The binder covered an acidic surface on the regulator of ribonuclease activity B domain-containing protein from Gordonia. Much of that surface was loop, with aspartates and glutamates beside a run of valine, leucine and proline. One helix and a short stretch of strand completed the site.

The target's sequence: MTSDTPGTSGLRHKLGRLFGSTARAVRVPNVDDDDLHVIVRSDDDATASSTVLEAAGFDSDRKVVLRHLLELPETALDDAAASAALEGYSEGEVLPDDPAPSDGGLLLALVRVQSVDARTVSQERSRIASLASRSGGRGLGWALLDVPVASSTDTRR

The starting minibinder, 66 residues long: PPLTPGQRRRYERSLRRYQEWTEAFIEAGESRPAIRALIVQALRWARQLGDEASIALSRRQLRALA

A model of the two together, with the target as the first chain:
């Protein structure tokens, strides 16, 4: 009798042995992935990173896309993006739920793949806030993006 | 420097999103500064892509807004 339960936990321990956990490891997101979605969002600079992460039930075992949103003067946008690139940030997409510019400033989304926890998120929030201030703008918030878990069967390794 | 395929896809998605938002904001009667910001951002993406049709569209929209 053949069991059609690939990935069944009991069976994988005996026949598949951690293959599912290693060969089908959760895909590391890329800033260019078409199926990124928000798993954590904070539009309130006053809320501590730990509070936001705990409320979302975030597990810090995996890499995600860390995203910051800034509002900057038009003349500062390219220099700010270049400065962030030195720290490994790429320019990301503006998301549907982002706030609209209120004073004619431009939006700049900065994205980087990394492992995160409350400490590292807080460190990056501080770095980006400094960049925003030096650029004559302000931070509008941060988010974590990830790929869908249900699509983790893609094994292009 | 030439765009990588992944950068090109991301930039194209960004361009389309800003163009769609620009049209939606115009139809909704949003403020001129907000509409201008979206057009300028679309123009910035179009230039990085070398998308001449989108560059021309954004320039027409800016003229119409002025």
């Amino acid at each position: 009798m053949t069991s059609d339960t690939p990935g069944t936990s009991g069976l994988r321990h005996k026949l598949g042995r951690l293959f599912g956990s290693t060969a089908r490891a959760v895909r590391v997101p890329n800033v260019d992935d078409d199926d990124l979605h928000v798993i954590v969002r904070s539009d309130d600079d006053a809320t501590a990173s730990s509070t936001v992460l705990e409320a979302a039930g975030f597990d810090s075992d995996r890499k995600v896309v860390l995203r910051h949103l800034l509002e900057l003067p038009e003349t500062a946008l390219d220099d700010a993006a270049a400065s962030a690139a030195l720290e490994g940030y790429s320019e990301g997409e503006v998301l549907p739920d982002d706030p609209a510019p209120s004073d004619g400033g431009l939006l700049l989304a900065l994205v980087r793949v990394q492992s995160v926890d409350a400490r590292t998120v807080s460190q990056e929030r501080s770095r980006i806030a400094s960049l925003a201030s030096r650029s004559g703008g302000r931070g509008l918030g941060w988010a974590l993006l990830d790929v869908p878990v249900a699509s983790s069967t893609d094994t292009r390794r | 420097p030439p765009l990588t395929p992944g950068q090109r896809r991301r930039y194209e998605r960004s361009l389309r999103r800003y163009q769609e938002w620009t049209e939606a904001f115009i139809e909704a009667g949003e403020s001129r500064p907000a509409i201008r910001a979206l057009i300028v951002q679309a123009l910035r993406w179009a230039r990085q892509l070398g998308d001449e049709a989108s560059i021309a569209l954004s320039r027409r929209q800016l003229r119409a807004l002025a």

Every structure and binding outcome here was computed, and none was measured. At the start, the binder's first helix lay along the target's loops, while its second reached the target's helix and strand.

## Design 1: R44K

With R44K, the predicted interface was worse than the starting one. The binder's Arg44, on the second helix, had rested against target Leu77 and formed salt bridges to Asp78 and Glu91. Lysine kept only the Asp78 bridge, probably because its single amino group could not span two acids as arginine's broad tip had.

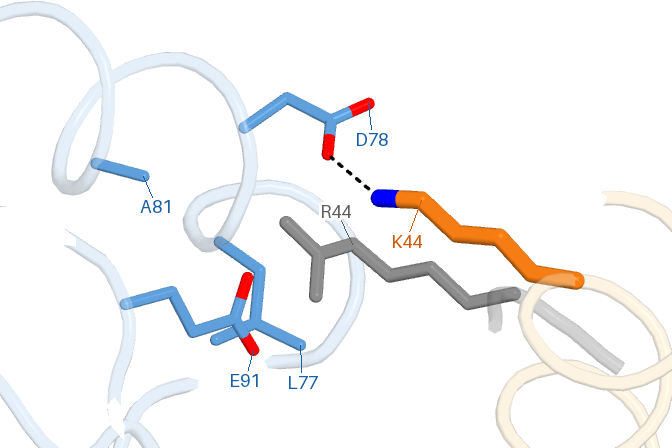
R44K beside target Leu77, Asp78, Ala81 and Glu91, with the old side chain gray, the new one orange and target residues blue. Dashes in these pictures mark polar contacts in a single prediction; the text follows the consensus of the predictions, so the two can differ.

## Design 2: R36Y

In the R36Y variant, the binder's modelled hold was far weaker. Its second-helix Arg36 had paired with target Glu74, which tyrosine only grazed. The lost charge pair was the likely cause.

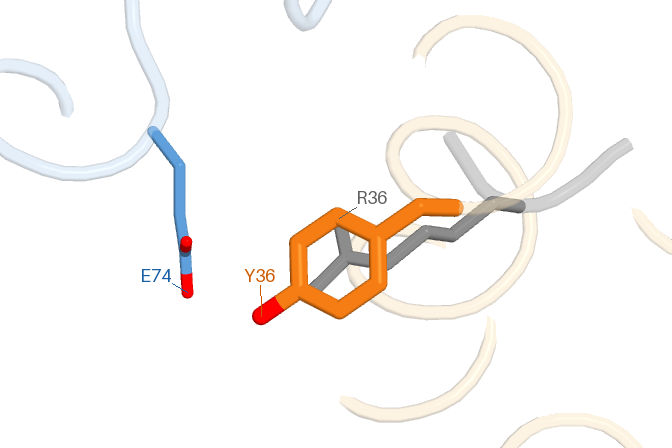
R36Y beside target Glu74.

## Design 3: G6P

Consider G6P, which left predicted binding about the same. Proline, early in the binder's first helix, leaned on target Asp32 where glycine had hardly reached. The added contact brought no clear benefit, so glycine stayed.

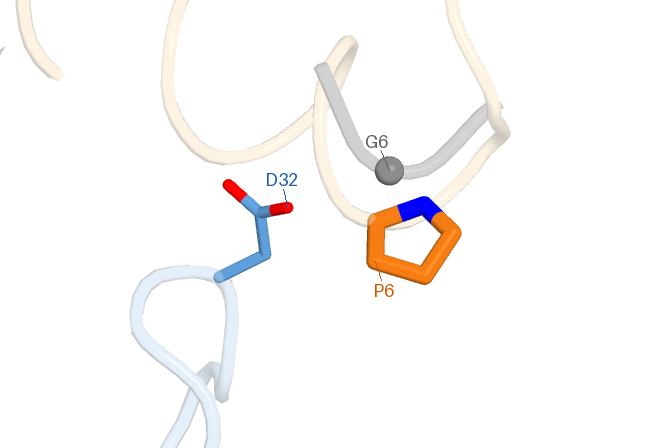
G6P beside target Asp32.

## Design 4: Q41H

Grafting Q41H onto the starting design loosened its predicted grip. From the second helix, both glutamine and histidine lay against target Leu106 and Leu107 and hydrogen-bonded to the Leu107 backbone, so the contacts did not explain the loss.

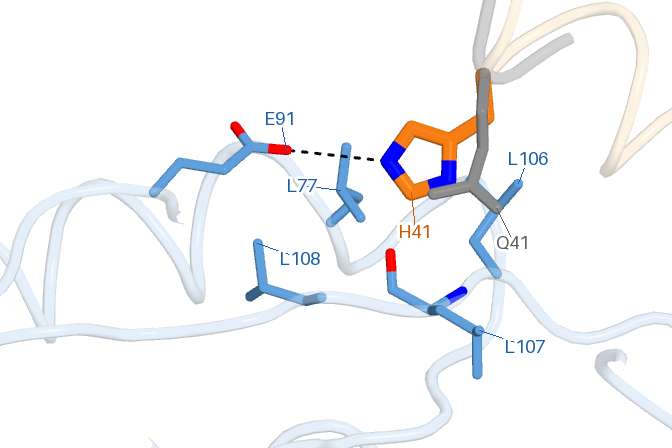
Q41H with target Leu77, Glu91, Leu106, Leu107 and Leu108.

## Design 5: W45R

The W45R mutation seemed to help predicted binding, and it was carried forward. The binder's Trp45, on the second helix, had simply rested on target Glu91. Arginine formed a salt bridge with that acid and a hydrogen bond to the target's Gly92 backbone, suggesting that this polar spot suited a charged donor better than a large ring. Elsewhere, binder Tyr18 gained a hydrogen bond to the backbone of target Val94, while binder Arg17 lost one.

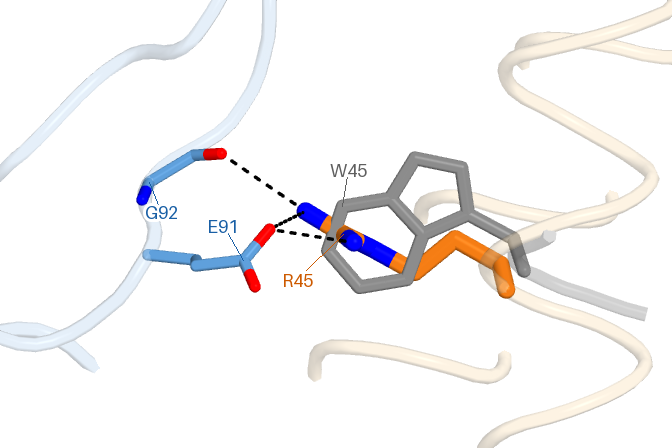
W45R beside target Glu91 and Gly92.

## Design 6: S14E

With S14E, the predicted interface was better than that of the best design so far, and the mutation was kept. Serine, on the binder's first helix, had only brushed target Glu93, whereas glutamate settled against it. Two nearby negative charges should repel, so the gain may have come from the closer fit, or from a new backbone hydrogen bond between binder Gln7 and target Asp32.

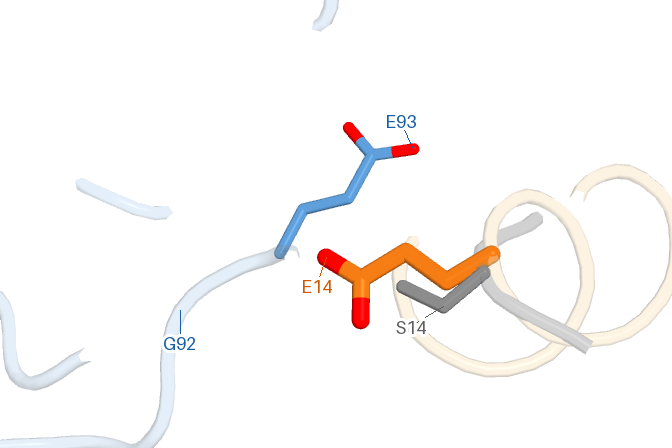
S14E beside target Gly92 and Glu93.

## Design 7: W21R

In the W21R variant, the computed hold was essentially unchanged. Arginine preserved this first-helix position's contact with target Pro96, adding a salt bridge to Glu93 and a hydrogen bond to the Val94 backbone. Perhaps the cost of drawing a charge out of water offset those bonds. Tryptophan stayed.

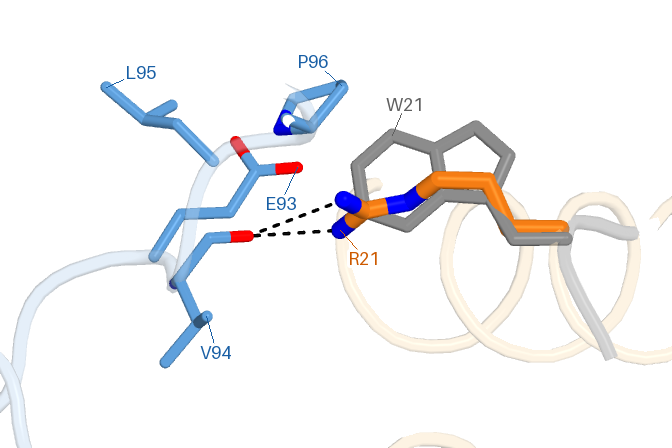
W21R with target Glu93, Val94, Leu95 and Pro96.

## Design 8: Y11N and E14Y

Consider Y11N with E14Y, a first-helix pair that made predicted binding far worse. Binder Asn11 lost tyrosine's faint contact with target Glu91, while binder Tyr14 lay against target Gly92 and Glu93. Nearby, the binder's Arg10 lost hydrogen bonds to the target backbone at Val31 and Glu91. This design alone could not divide the blame between the mutations.

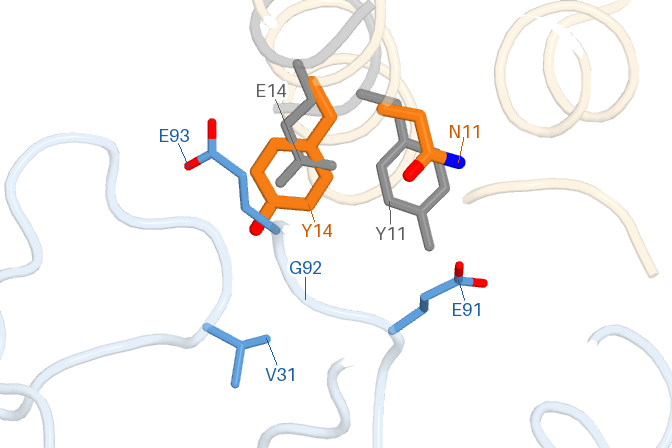
Y11N and E14Y with target Val31, Glu91, Gly92 and Glu93.

## Design 9: Y11V

Putting Y11V into the best design so far greatly loosened its predicted grip. The binder's Tyr11 had scarcely met target Glu91, yet with valine there, binder Arg10 lost its hydrogen bond to target Val31 and its packing against Asp32. Tyrosine may have helped position its neighbours, a role that would also fit the previous result.

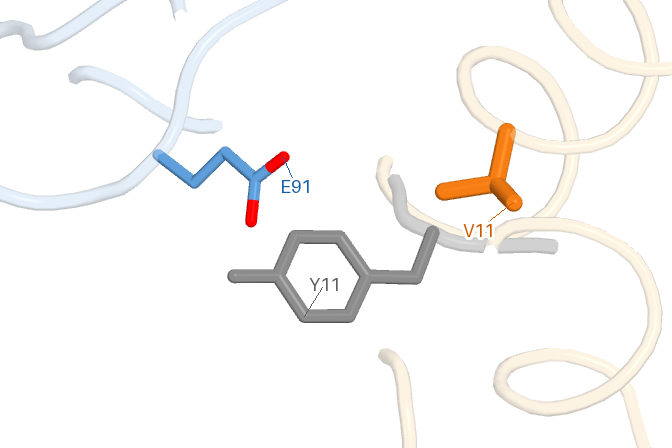
Y11V beside target Glu91.

## Design 10: R44V

The R44V mutation seemed to hurt predicted binding. Short and uncharged, valine kept none of arginine's contacts with target Leu77, Asp78 and Glu91, and the binder shifted on the surface. As with lysine, the result suggested a need for arginine's reach to both acids.

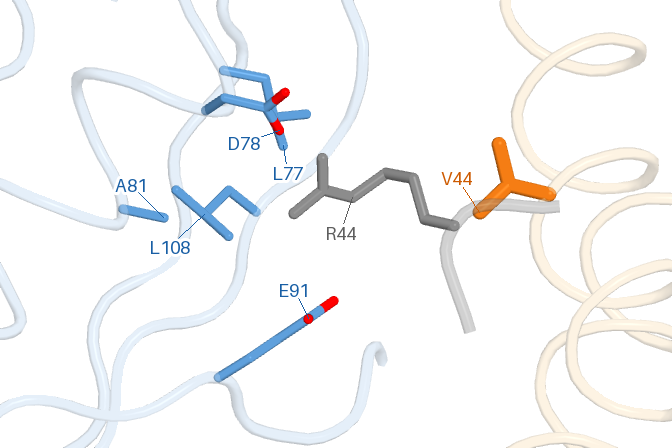
R44V with target Leu77, Asp78, Ala81, Glu91 and Leu108.

## Design 11: R17D and Q41H

With R17D and Q41H together, the predicted interface improved on the best design so far, and both were kept. On the first helix, Asp17 replaced a salt bridge to target Glu93 with a close pairing of like charges. Binder His41 touched target Val94 instead of bonding to the Leu107 backbone. Meanwhile, binder Trp21 and Phe25 gained packing against target Glu93 and Pro96, respectively, which may have outweighed those costs. Q41H alone had hurt earlier, but in a different background, so neither mutation could take sole credit.

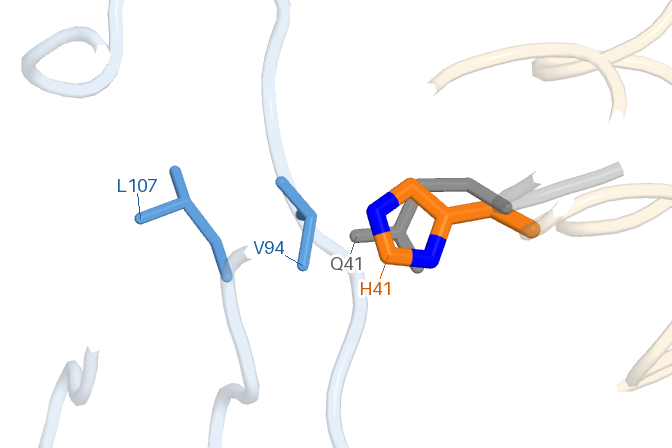
Q41H beside target Val94 and Leu107.

## Design 12: R13K and E14K

In the variant with R13K and E14K, the modelled hold was far weaker. Binder Lys13 lost arginine's contact with target Asp34. Binder Lys14 still lay against target Glu93, now with opposite charge, and bonded to the Val94 backbone. The two effects could not be separated, but better charge matching at one position was not enough.

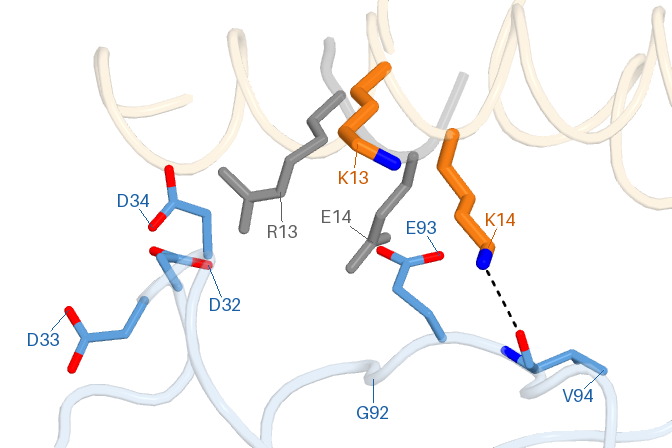
R13K and E14K with target Asp32, Asp33, Asp34, Gly92, Glu93 and Val94.

## Design 13: Q7Y

Consider Q7Y, which sharply worsened predicted binding. The binder's Gln7, on the first helix, had shared a backbone hydrogen bond with target Asp32. With tyrosine, the binder could not be placed reliably, leaving no contacts to explain the loss.

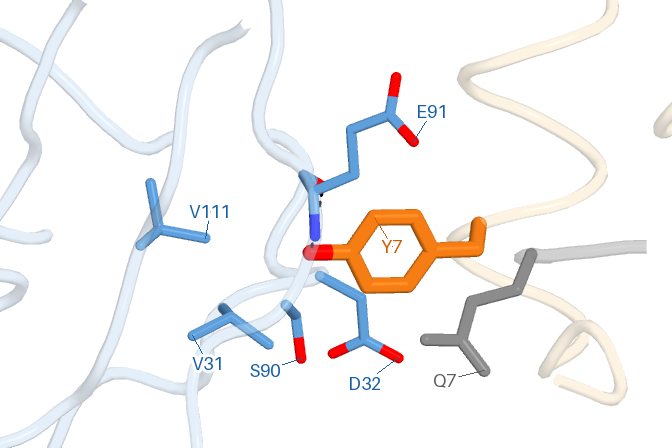
Q7Y with target Val31, Asp32, Ser90, Glu91 and Val111.

## Design 14: R44V

Grafting R44V onto the best design so far, now carrying Asp17 and His41, greatly loosened its predicted grip. This time no dependable arrangement of the complex emerged. Losing arginine's bridges to target Asp78 and Glu91 was again the likely reason.

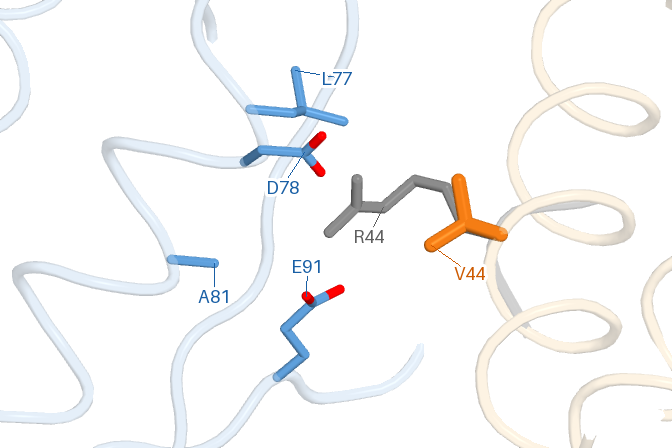
R44V, laid onto the earlier design's pose, with target Leu77, Asp78, Ala81 and Glu91.

## Design 15: I26R and A37V

Together, I26R and A37V seemed to do little to predicted binding, and neither was kept. Binder position 26 made no lasting target contact before or after. On the second helix, Val37 nestled against target Pro101, Leu106 and Leu107, where alanine had only skimmed Leu106. Hydrogen bonds lost elsewhere may have cancelled that gain.

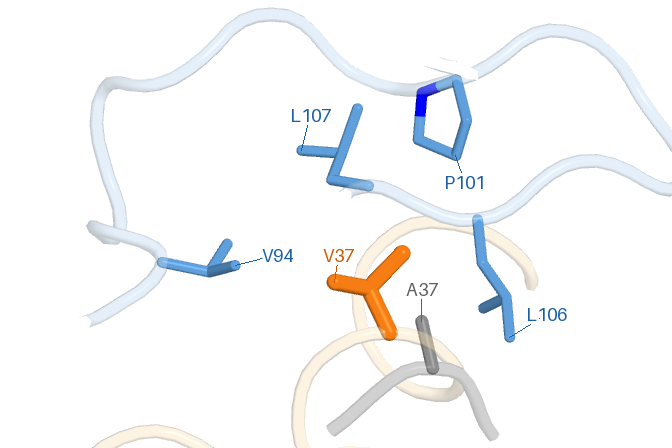
A37V with target Val94, Pro101, Leu106 and Leu107.

## Design 16: Y18F

With Y18F, the predicted interface was far worse than that of the best design so far. This first-helix mutation removed only a hydroxyl group. The ring still met target Val94, but the hydrogen bond to that residue's backbone vanished, along with packing against Glu93. The hydroxyl probably helped pin the helix to the loop.

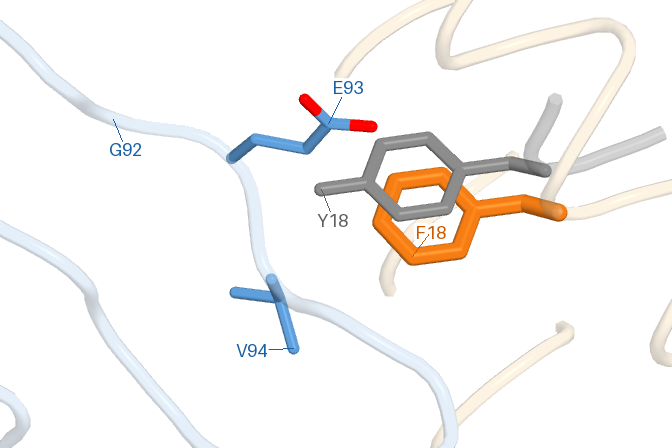
Y18F with target Gly92, Glu93 and Val94.

## Design 17: A37N

In the A37N variant, the predicted hold was stronger, and the mutation was kept. Like valine, binder Asn37 reached target Pro101 and Leu107, but it also hydrogen-bonded to the Leu107 backbone, which may have made the difference. Binder His41 bonded to that backbone too, while binder Arg45 traded its salt bridge with target Glu91 for a bond to that residue's backbone.

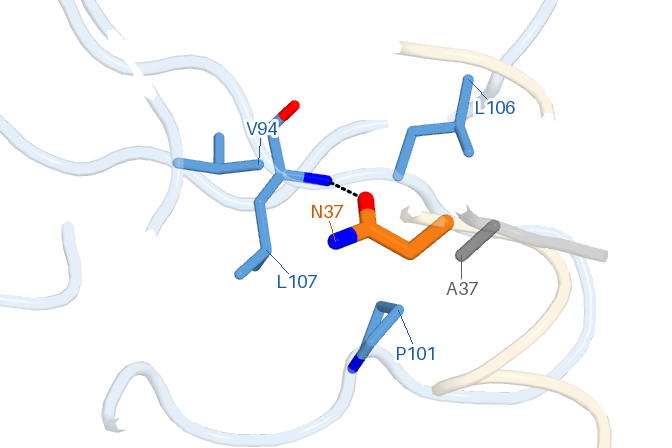
A37N with target Val94, Pro101, Leu106 and Leu107.

## What this target wants

That last design was the best overall. It carried S14E, R17D, A37N, Q41H and W45R, and it was predicted to bind far better than the start, with a confidently modelled interface.

Its sequence: PPLTPGQRRRYERELRDYQEWTEAFIEAGESRPAIRNLIVHALRRARQLGDEASIALSRRQLRALA

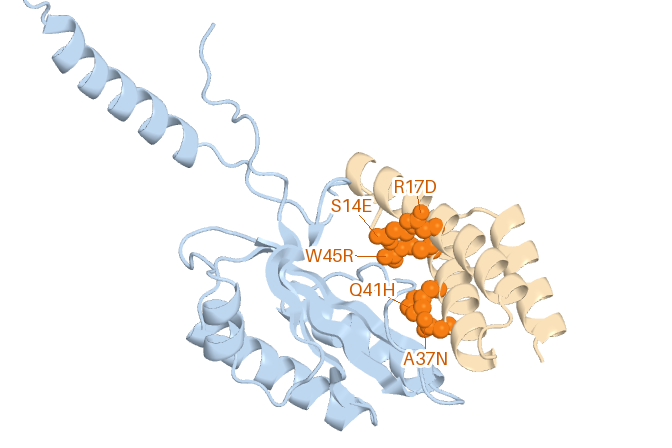
The whole final complex, with the target pale blue, the binder pale orange and side chains that differ from the start as orange spheres.

On the binder's second helix, the predictions favored arginine at 36 and 44, facing target Glu74, Asp78 and Glu91. They also favored side chains able to bond to the target's backbone, namely Asn37 and Arg45. His41 was favored only in the company of Asp17.

On the first helix, they favored Tyr18 with its hydroxyl, and keeping Gln7 and Tyr11 near Arg10, which bridged to target Asp32. Binder Trp21 and Phe25 covered target Pro96, although arginine served about equally at 21. Binder Glu14 and Asp17 were accepted beside target Glu93, so charge alone was a poor guide there.

The predictions argued against shortening binder Arg44, even to lysine, against tyrosine at 7 or 36, against smaller residues at 11 or phenylalanine at 18, and against paired lysines at 13 and 14.